# Exploring a nanobody against a cyclophilin TM1367-like protein

The target is a bacterial protein containing a cyclophilin TM1367-like domain, and the sequence used here may cover only that domain.

Target sequence: MTTNGSAKRIRIKVGGIQLEAELKGTRTAEELYRALPAEGPLNVWGEEFYFKIPGVKDHRETATTQVKVGDVAFWGAGQVLAIFFGRTPMSMGADPVPADRVNVVGRVVGDAAALRQAMNASTIRVERIEQGSSIG

Starting nanobody (VHH) sequence: DVQLVESGGGLVQAGGSLRLSCAASGFTFSDYIMYWGRQAPGKGREWVSDIYADDGETYYASSVKGRFTISRDNAKNTLYLQMNNLKPEDTALYYCVKRGSDEYPPDYVWGQGTQVTVSS

The site of interest spans target strands (W45, E48, Y50, W75, V80), a helical segment (A77, G78) and loops (R60, A63, T65, P98 to V102). Numbering runs sequentially along each chain and follows no antibody scheme.

All structures and binding outcomes here come from computation, not measurement. Each mutant is built from the best design so far, called the reference, and compared with it. The first reference is the 120-residue starting nanobody, which cannot be placed reliably on the target. Its binding loops are CDR1, CDR2 and CDR3.

## Mutant 1: Y to W at position 52, E to R at 103, P to M at 105

These swaps enlarge a CDR2 ring, reverse a CDR3 charge and remove a CDR3 proline. What the old residues touch is unknown.

The combination is predicted to impair binding. The mutant has no dependable pose either, so contacts offer no explanation.

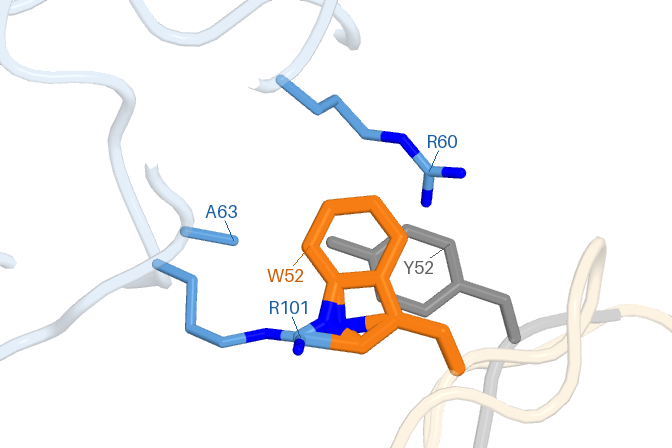
The Y to W swap at binder position 52 is shown with the old side chain in gray, the new one in orange, and target R60, A63 and R101 in blue. In every panel, a dashed line is a polar contact in that particular model; the text counts only contacts that most of the models share.

## Mutant 2: E to Y at position 57, R to F at 99, E to F at 103

Aromatic rings replace three charged side chains with no known partners, one in CDR2 and two in CDR3.

Together they are predicted to impair binding. The placement stays uncertain, so extra aromatic surface at these positions is not enough to define an interface.

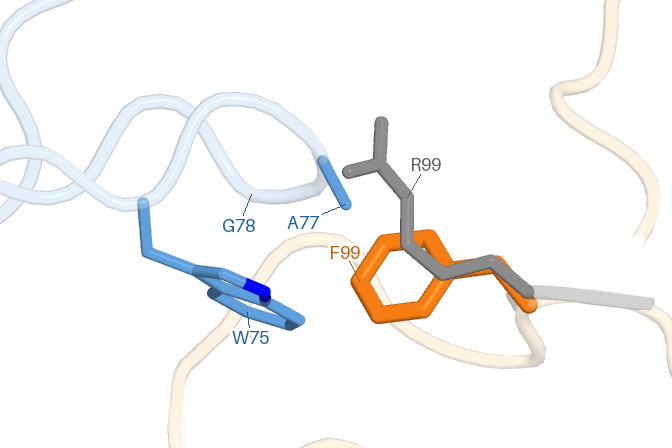
The R to F swap at binder position 99 appears with target W75, A77 and G78, with the old binder overlaid on the new pose.

## Mutant 3: Y to F at position 59, D to L at 102

CDR2 loses a hydroxyl, and CDR3 trades an acid for a hydrophobic side chain. Neither old residue can be assigned contacts.

The prediction is impaired binding, again without a trustworthy pose to interpret.

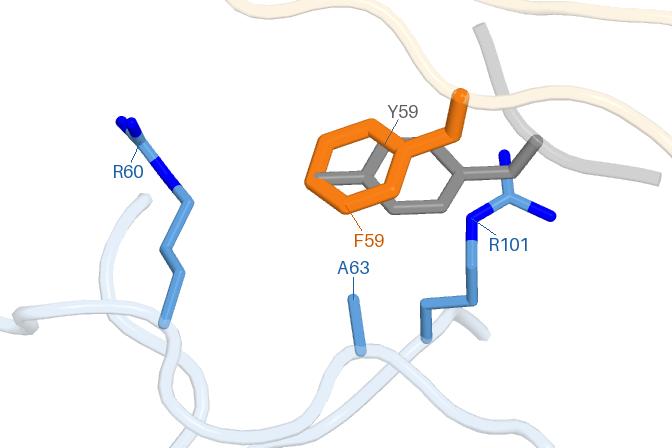
The Y to F swap at binder position 59 is drawn with target R60, A63 and R101.

## Mutant 4: D to E at position 55, Y to F at 59

Both CDR2 swaps are conservative: one lengthens an acid by a carbon, and the other removes the same hydroxyl as before. The original partners remain unknown.

This pair is predicted to impair binding. No reliable complex emerges, and neither swap can be blamed individually.

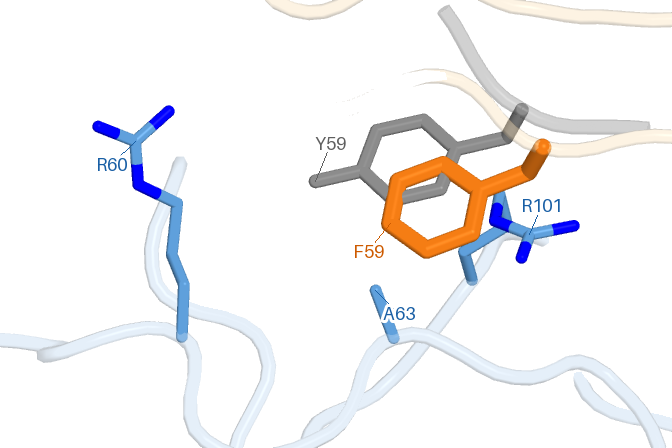
Target R60, A63 and R101 accompany the Y to F swap at binder position 59.

## Mutant 5: R to N at position 99, S to W at 101, D to S at 102

CDR3, whose contacts are still undefined, loses two charges and gains a bulky ring.

These swaps are predicted to impair binding, and the uncertain pose gives no clue why. The starting nanobody remains the reference.

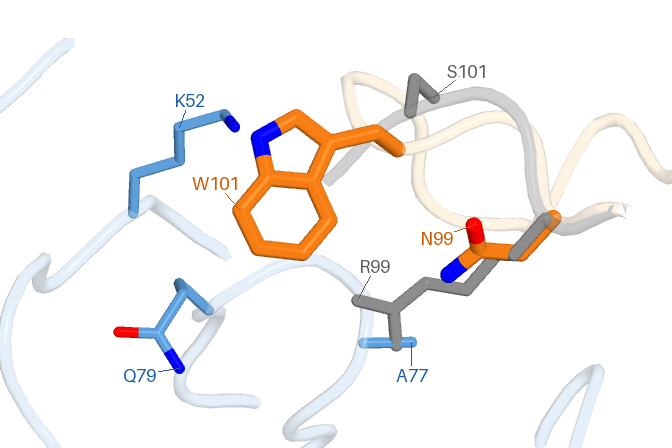
The binder swaps S to W at position 101 and R to N at 99 appear with target K52, A77 and Q79, with the old binder overlaid on the new pose.

## Mutant 6: D to S at position 31, Y to K at 35, Y to W at 104

CDR1 loses an acid and gains a lysine, while a CDR3 ring grows into an indole. None of the old residues has an established contact.

The trio is predicted to improve binding greatly, and it becomes the reference. The nanobody now has a well-defined pose. Its W104 rests against target E48, Y50, W75, V80, P98, A99, D100 and V102, with a hydrogen bond to E48 and a backbone hydrogen bond to Y50. Binder K35 forms a salt bridge with target D100, while binder S31 makes no consistent contact.

Tryptophan plausibly suits this partly aromatic, partly polar patch because it combines a broad ring with an NH donor. Lysine complements the nearby acid. Both look useful, but the swaps arrive together and their shares cannot be separated.

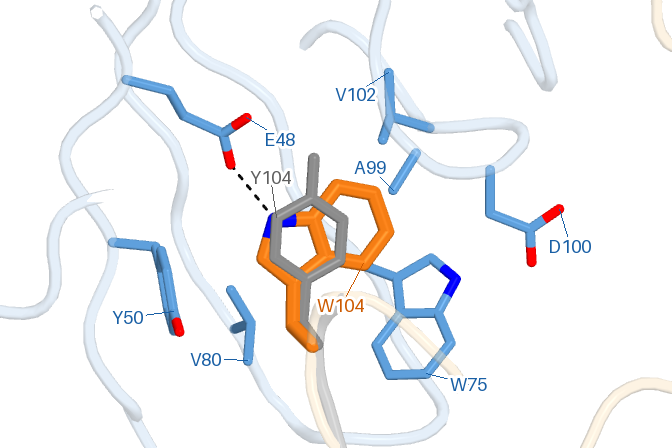
The Y to W swap at binder position 104 is shown among target E48, Y50, W75, V80, A99, D100 and V102.

## Mutant 7: Y to N at position 52, D to R at 102

In the reference, binder Y52 in CDR2 lies against target R60, and binder D102 in CDR3 touches target A77. The swaps remove the ring and reverse the charge.

They are predicted to impair binding severely, and the pose becomes unreliable. Asparagine may offer the target arginine too little surface, or the long new side chain at 102 may fit poorly.

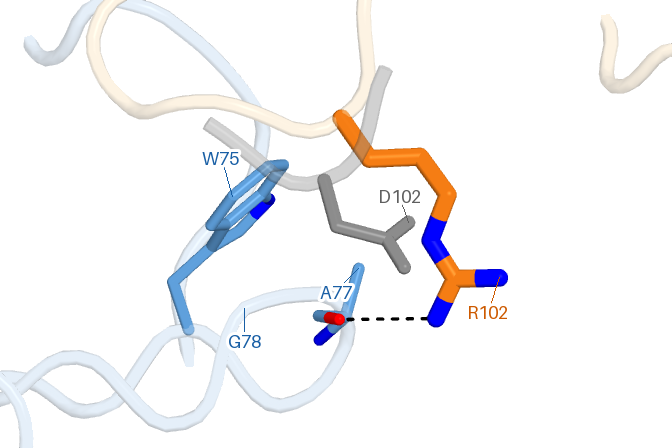
The D to R swap at binder position 102 is drawn with target W75, A77 and G78.

## Mutant 8: Y to D at position 59, W to I at 104

Binder Y59 in CDR2 hydrogen-bonds to target R60 and packs against R60, A63 and R101. Binder W104 occupies the patch around target Y50 and W75. Both give way to smaller side chains.

A large impairment of binding is predicted, with no dependable placement. Isoleucine lacks the indole's breadth and donor, and aspartate probably cannot span tyrosine's contacts despite the nearby positive charges. Either loss could be responsible.

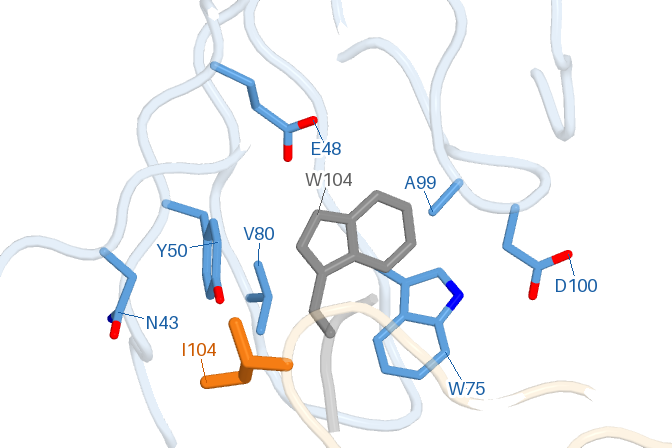
The W to I swap at binder position 104 is overlaid on the reference pose, with target N43, E48, Y50, W75, V80, A99 and D100.

## Mutant 9: K to Y at position 35, S to M at 101, D to W at 102

Binder K35, which pairs with target D100, reverts to tyrosine. In CDR3, larger side chains replace S101, which grazes target W75, and D102, which touches target A77.

The set is predicted to impair binding sharply. The pose is no longer defined even though binder W104 remains, so that residue does not guarantee an interface. Losing the salt bridge and crowding CDR3 are both plausible causes.

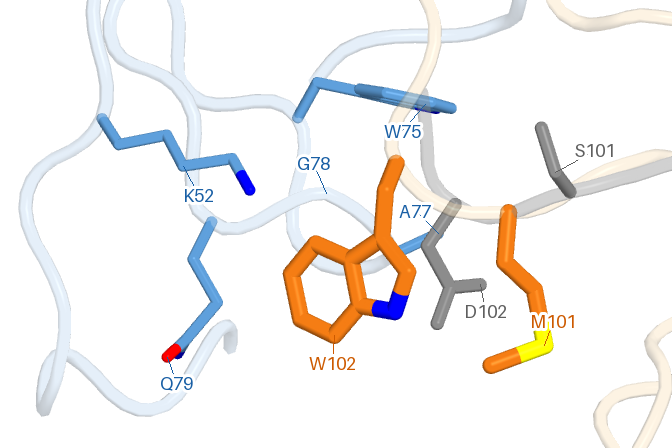
The binder swaps D to W at position 102 and S to M at 101 appear with target K52, W75, A77, G78 and Q79.

## Mutant 10: Y to F at positions 52 and 108

Two binder tyrosines lose their hydroxyls. Y52 leans on target R60, while Y108 in CDR3 hydrogen-bonds to the backbone of target A99.

This pair is predicted to improve binding and is carried forward as the reference. Binder F52 still meets target R60, and binder F108 packs against target D100 in place of making the hydrogen bond. The ring may settle better without a hydroxyl to satisfy, although neither swap is tested alone.

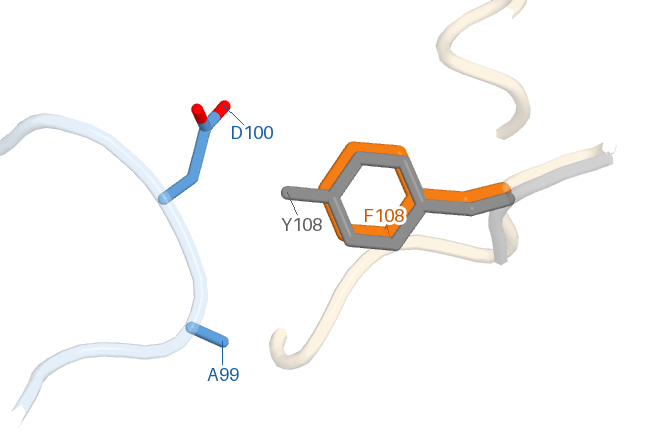
The Y to F swap at binder position 108 is shown with target A99 and D100.

## Mutant 11: Y to N at position 59, F to R at 108

An amide replaces binder Y59, which hydrogen-bonds to target R60 and touches A63 and R101. A positive side chain replaces binder F108, which lies against target D100.

Binding is predicted to be greatly impaired, and the nanobody cannot be placed with confidence. An arginine near an acid might seem attractive, but any such benefit appears too small to offset the removal of two packing rings.

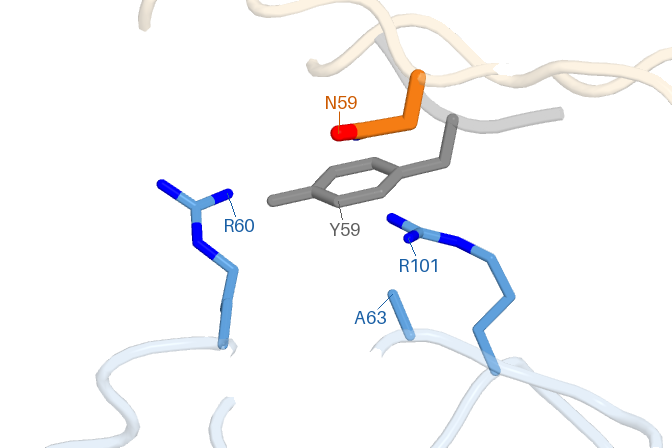
The Y to N swap at binder position 59 appears with target R60, A63 and R101.

## Mutant 12: D to Q at position 50, F to Q at 52

Two CDR2 residues become glutamine. Binder D50 packs against target R101 and forms a salt bridge with it, but also sits near the like charge of target D100. Binder F52 contacts target R60.

The swaps are predicted to impair binding heavily, leaving no reliable pose. Giving up the salt bridge and the ring probably costs more than relieving the repulsion gains.

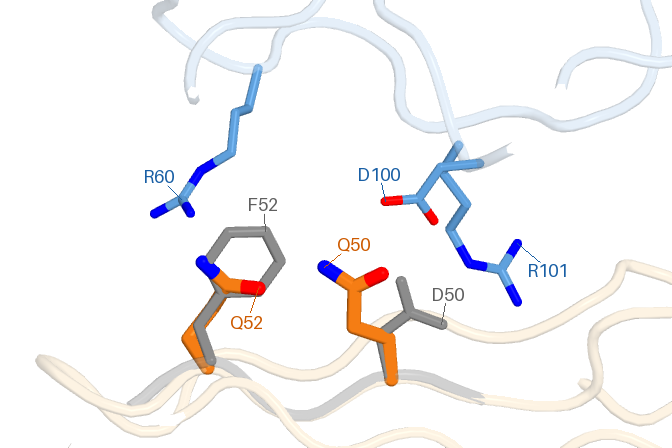
The binder swaps D to Q at position 50 and F to Q at 52 are overlaid on the reference pose, with target R60, D100 and R101.

## Mutant 13: I to V at position 33, F to Y at 52

Binder I33 in CDR1, which has no persistent target contact, shrinks by one carbon. Binder F52, beside target R60, regains its hydroxyl.

Improved binding is predicted, making this the reference. Binder V33 has no steady partner either, and Y52 keeps the packing against target R60. Elsewhere, binder W47 loses a hydrogen bond to the backbone of target A99. These contacts do not explain the gain.

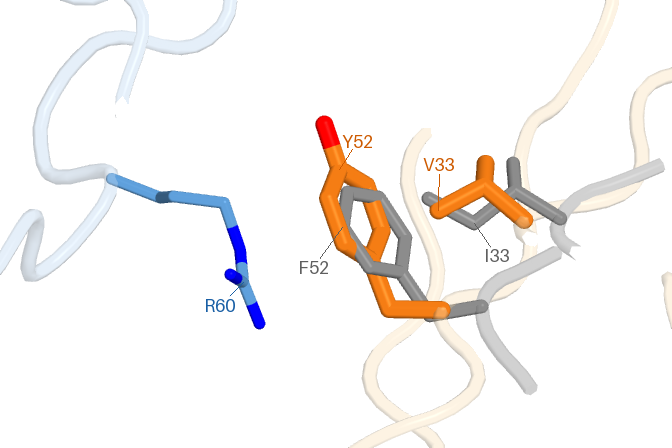
The binder swaps F to Y at position 52 and I to V at 33 are drawn with target R60.

## Mutant 14: D to T at position 54, D to E at 55, E to R at 57

All three CDR2 acids form salt bridges with target R60. The swaps neutralize the first, lengthen the second and reverse the charge of the third.

This is predicted to impair binding. Binder T54 and E55 make no steady contact, and R57 puts a positive charge near target R60. Binder Y59 loses its hydrogen bond to that arginine, and binder F108 loses packing against target A99, although binder W47 recovers its hydrogen bond. Dismantling the acidic cluster is the likely cause.

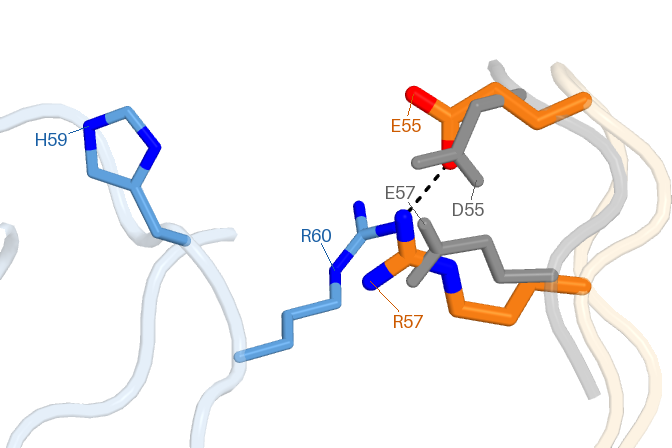
The binder swaps E to R at position 57 and D to E at 55 appear with target H59 and R60.

## Mutant 15: Y to D at position 59, F to V at 108

Short side chains replace two binder rings. Y59 hydrogen-bonds to target R60 and lies against R60, A63 and R101, while F108 rests on target A99 and D100.

The pair is predicted to impair binding greatly, and the pose becomes uncertain. As in mutant 11, lost aromatic packing is a reasonable explanation, but the two positions cannot be disentangled.

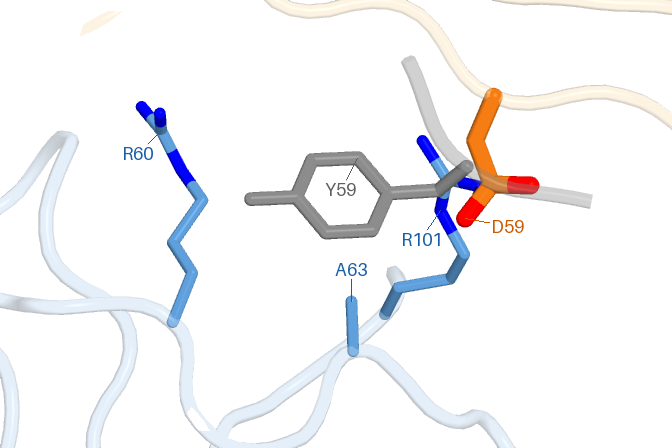
The Y to D swap at binder position 59 is shown with target R60, A63 and R101.

## The resulting design

Mutant 13 is the best design overall, with this sequence: DVQLVESGGGLVQAGGSLRLSCAASGFTFSSYVMKWGRQAPGKGREWVSDIYADDGETYYASSVKGRFTISRDNAKNTLYLQMNNLKPEDTALYYCVKRGSDEWPPDFVWGQGTQVTVSS

It carries D to S at position 31, I to V at 33, Y to K at 35, Y to W at 104 and Y to F at 108. Together these are predicted to improve binding greatly over the start, with a confidently modelled interface.

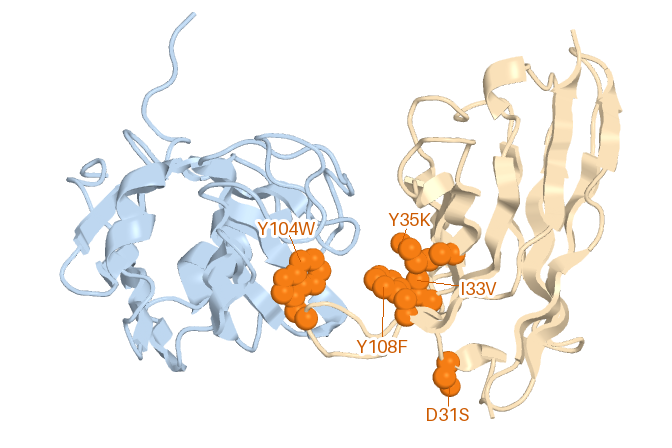
The whole complex shows the target in pale blue and the binder in pale orange, with side chains that differ from the start as orange spheres.

## What this target wants from a binder

In CDR3, the predictions favor tryptophan at 104, against the target patch around E48, Y50 and W75, and a ring such as phenylalanine at 108. Binder P105 and P106 add packing against target W45 and W75, respectively.

They also favor matched charges: binder K35 and R99 for target D100, binder D50 for target R101, and binder D54, D55 and E57 for target R60. That arginine also meets binder rings, with tyrosine or phenylalanine suiting position 52 and tyrosine suiting 59.

The predictions argue against replacing these rings with nonaromatic side chains, removing the salt bridges, placing positive charge beside target R60, or adding bulk at binder positions 101 and 102. Because every mutant combines swaps, each preference for a single position remains an inference.